Client: The target is a restriction endonuclease domain-containing protein from Bacillota, possibly just one domain of it, and the binder is a nanobody.

The target sequence: MAEEKATVGGKYLEYKGKPLVREGDTICYGDMTDKYVLILEIMSYKEVDGVSVPDDIFIQIINPKNSGDIKNQGSKKGLYDAMGIGLVWLERALM

The starting nanobody: QLQLVESGGGLVQPGGSLRLSCEASGFTVSSYAVYWYRQAPGKQRELVAFINSIGSIYYADSVKGRFTISRDNAKNTVYLQMNSLRPEDTAIYYCAKIDRSGGPGSYYWGKGTPVTVSS

The two are predicted to dock like this:
């Protein structure tokens, strides 16, 4: 599971040794020194039992030093499933 | 009070250019994803581009290489530079932001700015 860590600019999580950071509706996972990182953009929310949860997620595997260098992208419903697919894509991109 | 106001649309010949502006109030454009959508007559509203809070950008395949999204934080404005325009780019262009408080799937939408590409 992700570990929460405090930083100068706020809290971040660490998952499998890499930062997991959320700013607004954007989640970024990965080491910025790697060739690629994972971006999850929350494009909509839905209500489940009175709680607003992410729904439509756009997934990108990008070069953090060149945002035009996109290794993979696509859409998925649900943050958990989007993260799962995103991690697989990131692993493959870093091989 | 949150508002999005689009401007810059008009009539242009094929191959021409237009620059659309989306001026935001009630939120900071650098803190959220800001989307450009368009809707042609008889079609569903479709995503054209977005720029998110970390500066990551998306373009639909149909506009890649011709359209450029950018923002000016001092003016709290997001731009869509549209080059090499084609008749199929004819639509009303809307900027949008997620409205978490408005229920499932809600966005704040601007009023739209019409773009017509015709010879």
């Amino acid at each position: 599971m992700a570990e929460e860590k405090a930083t100068v600019g706020g809290k971040y999580l660490e998952y499998k040794g890499k930062p997991l950071v959320r700013e607004g509706d954007t989640i970024c996972y990965g080491d910025m020194t790697d060739k690629y990182v994972l971006i999850l953009e929350i494009m909509s929310y839905k209500e489940v039992d009175g709680v607003s949860v992410p729904d439509d997620i756009f997934i990108q595997i990008i070069n953090p030093k060149n945002s035009g260098d996109i290794k993979n992208q696509g859409s998925k419903k649900g943050l958990y499933d989007a993260m799962g697919i995103g991690l697989v894509w990131l692993e493959r991109a870093l091989m | 009070q949150l508002q999005l106001v689009e401007s810059g649309g008009g009539l242009v010949q094929p191959g021409g250019s237009l620059r659309l502006s989306c001026e935001a109030s009630g939120f900071t454009v650098s803190s959220y994803a800001v989307y450009w959508y368009r809707q042609a007559p008889g079609k569903q509203r479709e995503l054209v581009a977005f720029i998110n809070s970390i500066g990551s950008i998306y373009y639909a395949d149909s506009v890649k290489g011709r359209f450029t999204i950018s923002r000016d934080n001092a003016k709290n404005t997001v731009y869509l530079q549209m080059n090499s325009l084609r008749p199929e780019d004819t639509a009303i262009y809307y900027c949008a932001k997620i409205d978490r408080s408005g229920g499932p799937g809600s966005y704040y939408w601007g009023k739209g700015t019409p773009v017509t590409v015709s010879s």

What is the site like?

Consultant: It consists mostly of strands, with a few loop residues. In the starting design, CDR2 lies against target T26, E41, F58 and Q60, CDR1 touches target M43, and CDR3 meets target D25, M43 and Y45. Numbering is sequential along each chain, with no antibody scheme. All structures and binding effects here are computed, and only experiments could confirm them.

Client: The first trial changes Y to V at position 35, in CDR1. How does it fare?

Consultant: It scores below the starting design, which remains the current lead. Binder Y35 rests against target M43, and with valine the nanobody has no reliably predicted placement. The shorter side chain probably cannot reach the methionine.

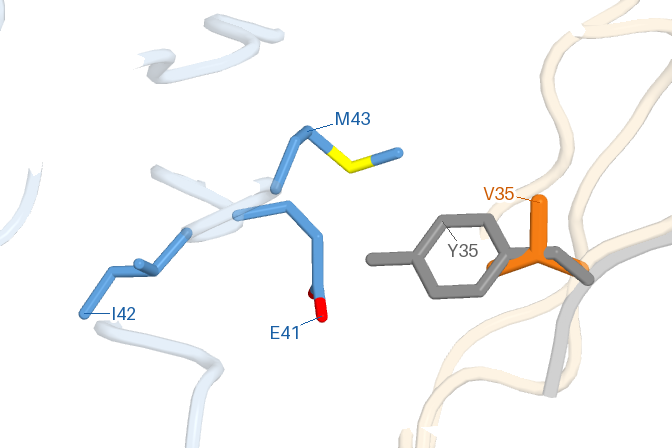
Y to V at position 35, with the old side chain gray, the new one orange, and target E41, I42 and M43 blue. Dashes in these pictures mark polar contacts in a single prediction; the description keeps to bonds found in a majority of the models.

Client: What about R to V at position 100, in CDR3?

Consultant: That is a large predicted loss. Binder R100 forms a salt bridge with target D25, hydrogen bonds to the target's G24 backbone and Y45, and lies against that tyrosine. Valine offers neither the charge nor the reach, which may explain why no dependable complex emerges, even though it removes a like charge near target R22.

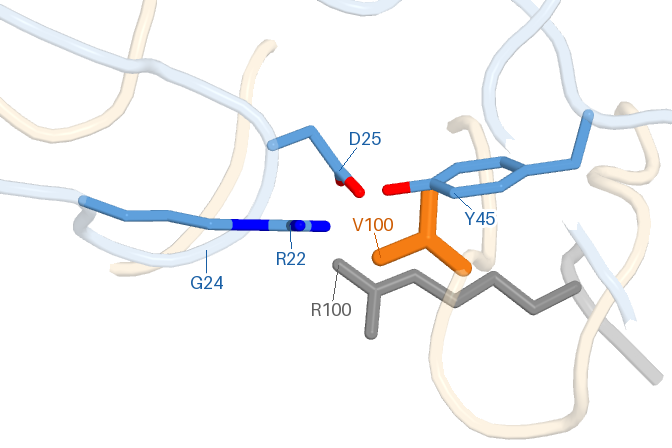
R to V at position 100, laid onto the earlier pose, with target R22, G24, D25 and Y45.

Client: And P to R at position 104, in the same loop?

Consultant: This is predicted to improve binding, and it becomes the current lead. The proline sits against target K46, whereas the arginine only grazes target Y45. Binder I98 gains contact with target S44, and binder R100 with target D25, although R100 loses its hydrogen bonds to target G24 and Y45, and binder N52 leaves target T26. The arginine's own contacts do not explain the gain. Perhaps the loop settles differently, or a positive charge suits the acidic surroundings.

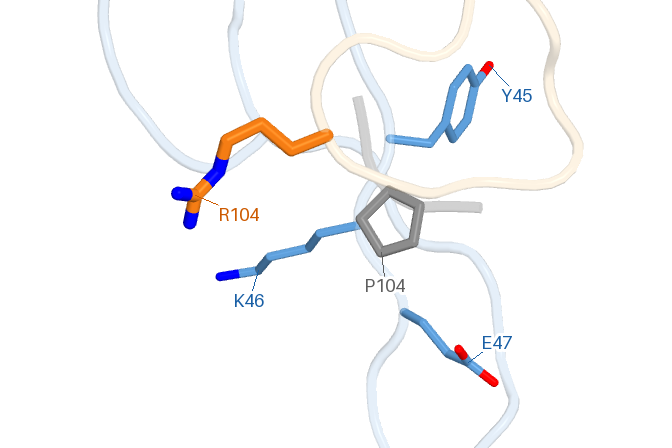
P to R at position 104, with target Y45, K46 and E47.

Client: Suppose we combine R to P at position 104 with Y to F at position 107, also in CDR3.

Consultant: The pair scores below the current lead. The proline contacts target K46 and E47, but binder I98 and R100 give up their new packing. Phenylalanine lacks the hydroxyl through which binder Y107 bonds to the backbone of target M43. Restoring proline undoes a predicted gain, so the loss cannot simply be assigned to position 107.

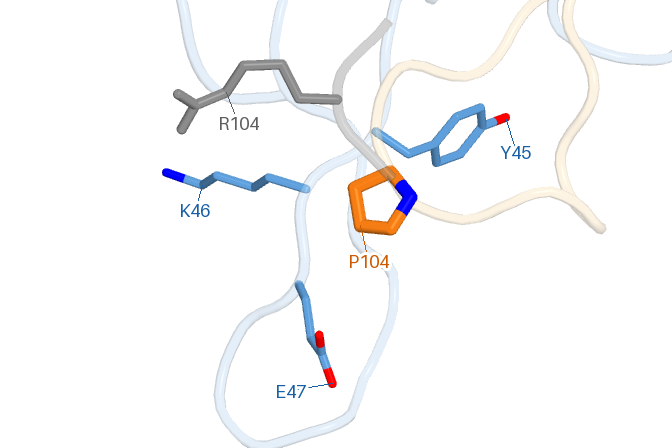
R to P at position 104, with the old binder laid onto the new pose, beside target Y45, K46 and E47.

Client: What if R to P at position 104 comes with S to E at position 101?

Consultant: That variant is a far poorer predicted binder. Binder S101 only brushes target S52 in the current lead, and the double mutant cannot be placed with confidence. It differs from the starting design only by the glutamate, which suggests that negative charge is unwelcome in this part of CDR3, on top of the cost of losing R104.

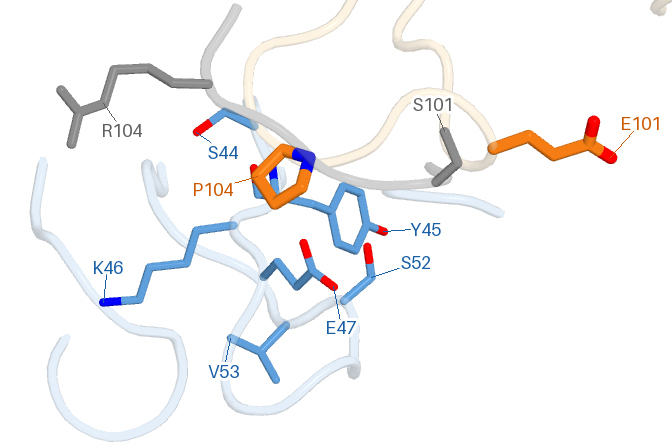
R to P at position 104 and S to E at position 101, laid onto the earlier pose, with target S44, Y45, K46, E47, S52 and V53.

Client: In CDR2, how does N to K at position 52 do?

Consultant: It is predicted to be severely damaging. Binder N52 touches target E41 and hydrogen bonds to it. Lysine might seem a natural partner for glutamate, yet its complex is left uncertain. The spot probably has room for a short polar group and not a long charged one.

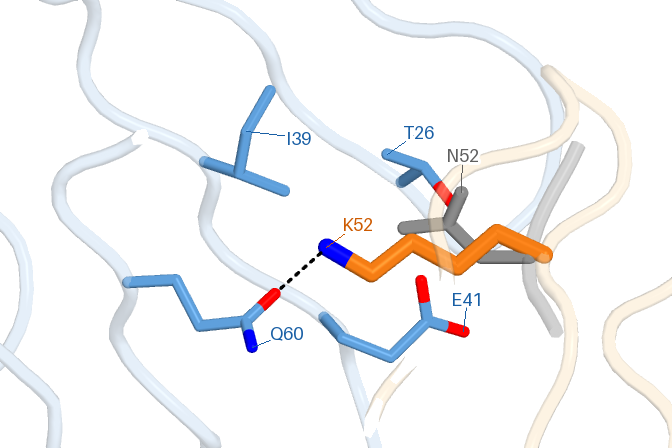
N to K at position 52, with target T26, I39, E41 and Q60.

Client: Nearby, what does G to R at position 55 do?

Consultant: It is predicted to be tolerated, scoring about the same, and is not carried forward. The glycine skims target S67, while the arginine bonds to that residue through its own backbone. Binder S53 meanwhile loses its hydrogen bond to target T26, so the changes may cancel.

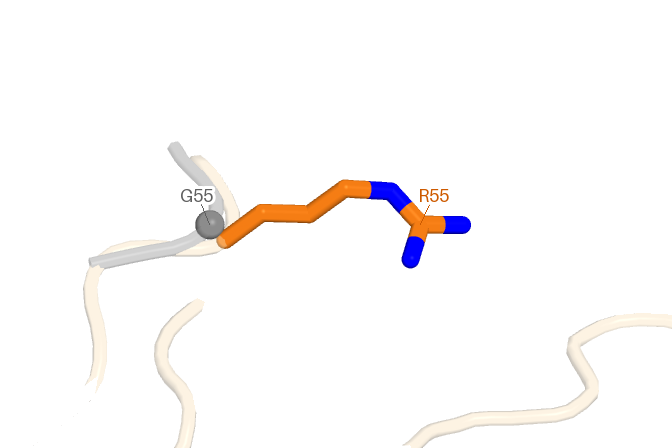
G to R at position 55, with no target residue close enough to be drawn.

Client: What happens with R to F at position 104?

Consultant: It scores far below the current lead, and its docking is unresolved. Losing the arginine's faint touch on target Y45 hardly explains that. Since both proline and arginine give a defined complex, a bulky aromatic ring may disturb the way CDR3 sits.

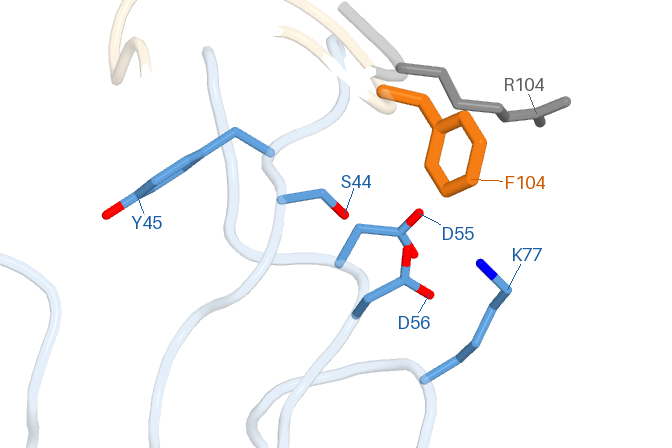
R to F at position 104, with target S44, Y45, D55, D56 and K77.

Client: How about N to Q at position 52 together with R to K at position 100?

Consultant: Together they are predicted to impair binding greatly. In the current lead, binder N52 bonds to target E41, while binder R100 pairs with target D25 and lies along target G24 and Y45. Both mutations keep the general chemistry, yet no trustworthy arrangement results. Exact length and shape seem to matter, though this trial cannot say at which position.

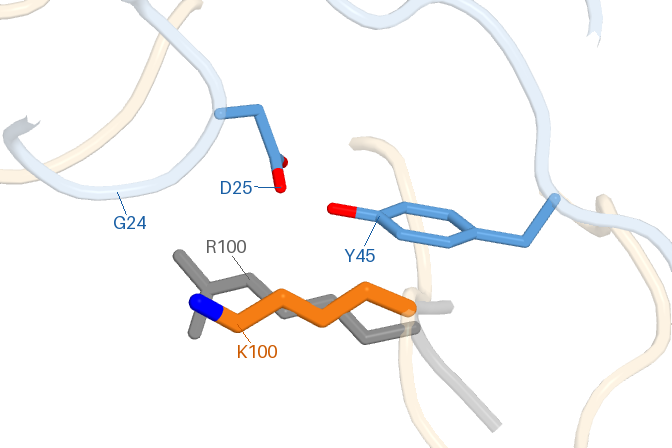
R to K at position 100, with target G24, D25 and Y45.

Client: And Y to W at position 107?

Consultant: The predicted loss is large, and the nanobody finds no clear position on the target. Tryptophan removes the hydroxyl that bonds to the backbone of target M43, and its wider ring may also crowd that spot.

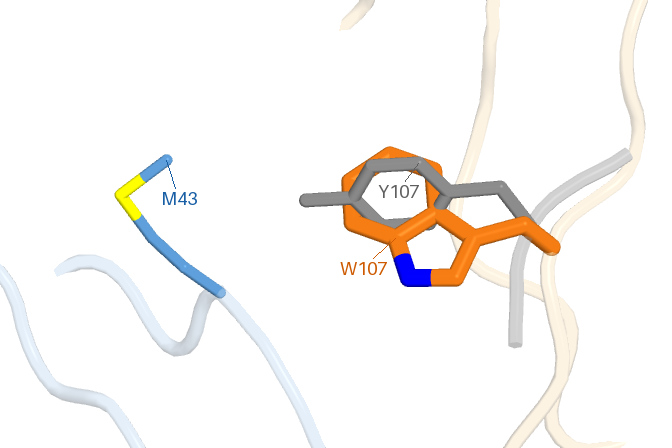
Y to W at position 107, with target M43.

Client: What does Y to F at position 107 do alone?

Consultant: It makes a poorer predicted binder, though the drop is smaller than with tryptophan. The bond to the target M43 backbone disappears, and the ring scarcely meets that residue. Other contacts shift too: binder Y35 gains a hydrogen bond to target E41, for instance, while binder S53 loses its bond to target T26. The hydroxyl appears useful in this setting, and Y107 stays.

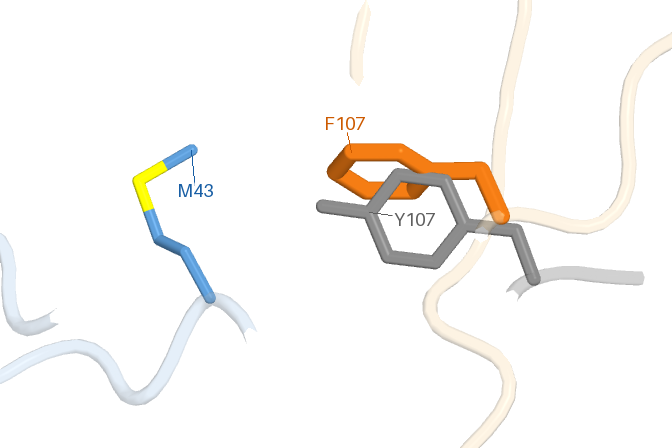
Y to F at position 107, with target M43.

Client: Near the start of CDR3, what about I to W at position 98?

Consultant: That is predicted to be very damaging. Binder I98 nestles against target M43, S44 and Y45, whereas the tryptophan variant has no convincing fit. A compact hydrophobic side chain probably fills this space already, so a much larger one would push the loop away.

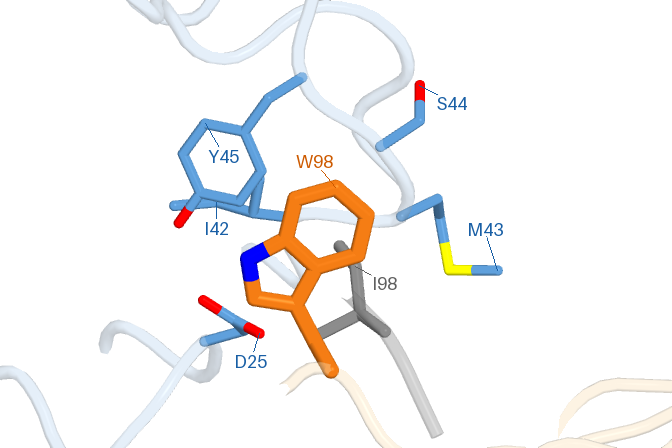
I to W at position 98, with target D25, I42, M43, S44 and Y45.

Client: Back in CDR2, how does I to Q at position 57 compare?

Consultant: It scores about level, so the current lead is kept. Either residue hydrogen bonds to target Q60 through its own backbone, which may be why a neutral polar side chain can stand in for isoleucine.

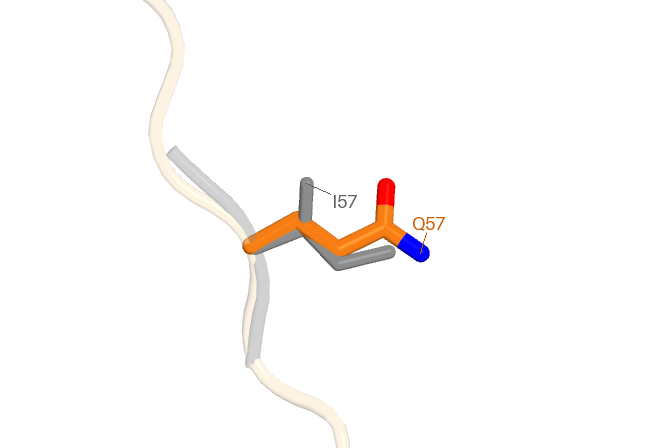
I to Q at position 57, with no target residue near enough to be shown.

Client: And S to I at position 53, in that same loop?

Consultant: This is a predicted gain, and I53 joins R104 in the current lead. The serine's hydrogen bond to target T26 gives way to packing against target E23 and T26, while binder I54 loses touch with T26. Even polar side chains have carbon surfaces, and covering them here seems worth more than the hydrogen bond.

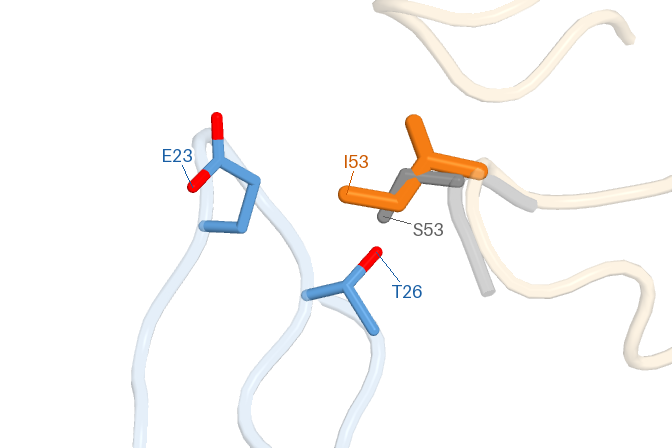
S to I at position 53, with target E23 and T26.

Client: What comes of Y to T at position 58, also in CDR2?

Consultant: It is predicted to impair binding. Both the binder's tyrosine and its replacement contact target F58, so the contacts alone do not explain the drop. A broad ring plausibly covers the target's phenylalanine better than a small threonine can.

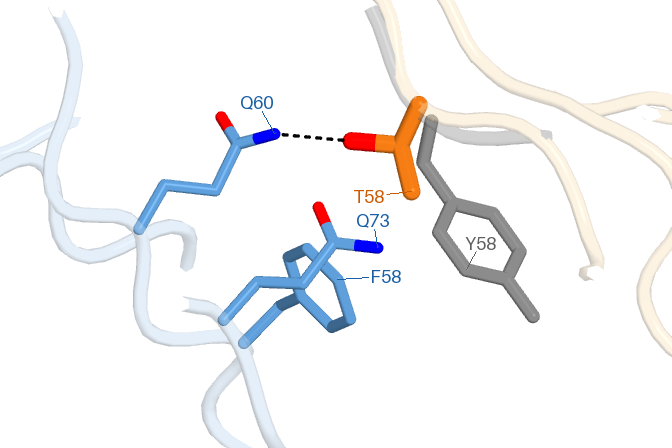
Y to T at position 58, with target F58, Q60 and Q73.

Client: In CDR3, suppose G to N at position 103 is paired with Y to F at position 107.

Consultant: The pair is predicted to be advantageous, and both mutations enter the current lead. Binder G103 has no lasting contact, but N103 lies against target E47, V51 and S52, hydrogen bonds to the backbone of target G50, and bonds to target S52 through its own backbone. Binder F107 packs against target M43 in place of the tyrosine's hydrogen bond. Binder A33, Y58 and R104 pick up target E41, Q73 and E47 respectively, while binder F50 leaves target M43.

Because Y to F at position 107 alone is a predicted loss on an earlier lead, the asparagine is the likelier source of the gain. It is never tried alone, however, so the mutations may cooperate.

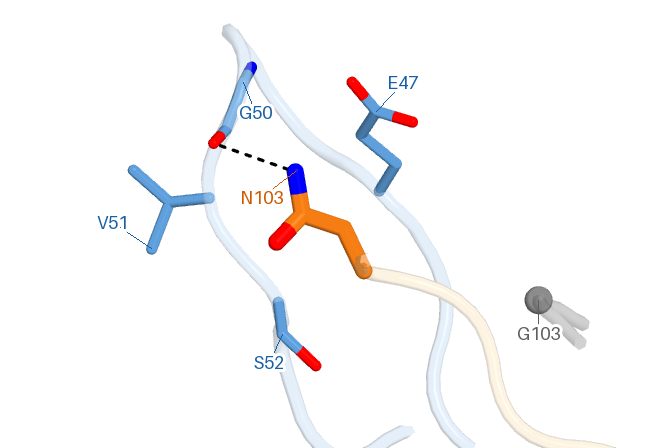
G to N at position 103, with the old binder laid onto the new pose, beside target E47, G50, V51 and S52.

Client: What about F to W at position 50, at the start of CDR2?

Consultant: It scores below the current lead. Binder F50 rests on target F58, and tryptophan reaches target E41 and Q60 as well. However, binder A33 loses target E41 and binder Y58 loses target Q73. The larger ring may make its contacts at its neighbours' expense.

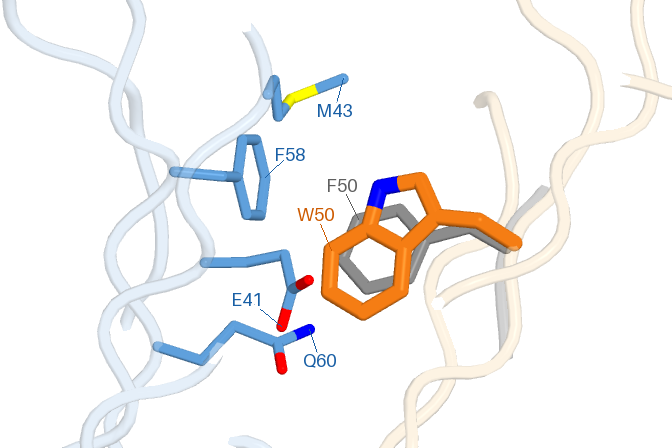
F to W at position 50, with target E41, M43, F58 and Q60.

Client: And F to H at position 50?

Consultant: Histidine gives a much poorer predicted binder. It still meets target F58, but among other shifts, binder Y58 loses target Q73 and binder N103 loses target E47. Taken with the tryptophan result, this suggests that the position needs a nonpolar ring of moderate size.

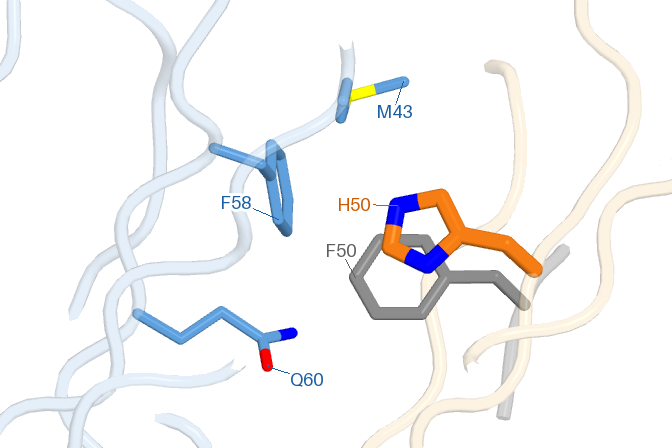
F to H at position 50, with target M43, F58 and Q60.

Client: How does I to D at position 57 fare?

Consultant: It is a predicted loss. The binder's backbone bond to target Q60 survives, so the contacts give no explanation. Since glutamine is tolerated on an earlier lead, aspartate's charge or its weaker preference for an extended backbone may be responsible.

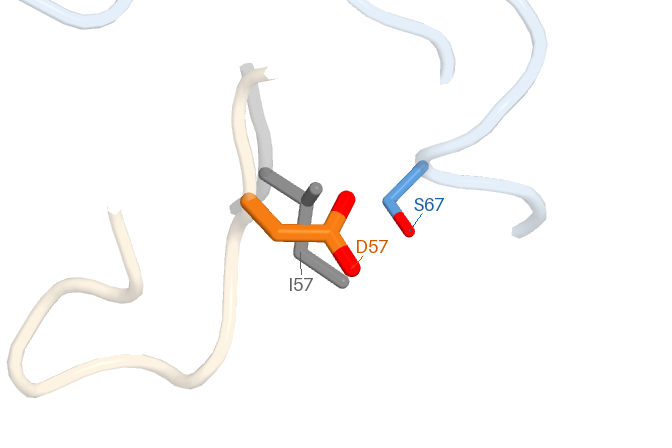
I to D at position 57, with target S67.

Client: Which design is best overall?

Consultant: It is the one carrying S to I at position 53, G to N at position 103, P to R at position 104 and Y to F at position 107. It scores far above the starting design, and its interface is predicted with confidence.

Its sequence: QLQLVESGGGLVQPGGSLRLSCEASGFTVSSYAVYWYRQAPGKQRELVAFINIIGSIYYADSVKGRFTISRDNAKNTVYLQMNSLRPEDTAIYYCAKIDRSGNRGSFYWGKGTPVTVSS

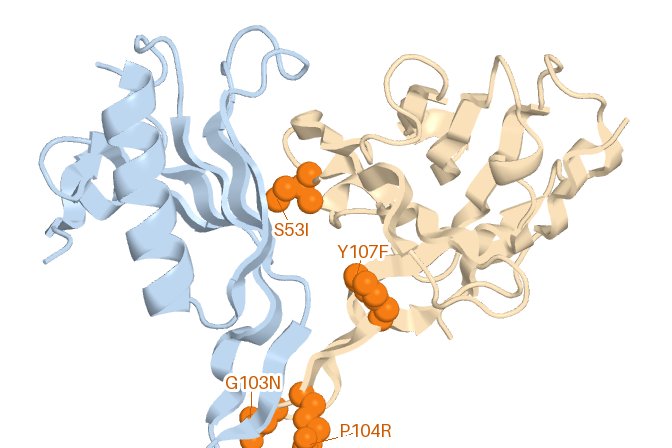
The whole final complex, with the target pale blue, the binder pale orange, and side chains that differ from the start as orange spheres.

Client: So what does this target want from a binder?

Consultant: The predictions favor closely fitted hydrophobic and aromatic side chains: binder F50 and Y58 against target F58, binder Y35 against target M43, binder I98 along target M43 to Y45, and binder I53 over target E23 and T26. Among polar residues, they favor a short asparagine at position 52 facing target E41, an arginine at 100 by target D25 and Y45, and arginine over proline or phenylalanine at 104. Binder N103, reaching target E47 and G50 to S52, is favored together with F107, while tyrosine does better at 107 in the earlier setting without it.

They disfavor tryptophan at binder positions 50, 98 and 107, histidine at 50, lysine at 52, and small replacements at 35, 58 and 100. Aspartate at 57, and probably glutamate at 101, are also best avoided. Arginine at 55 and glutamine at 57, which bond to the target through their backbones, are tolerated but bring no predicted gain.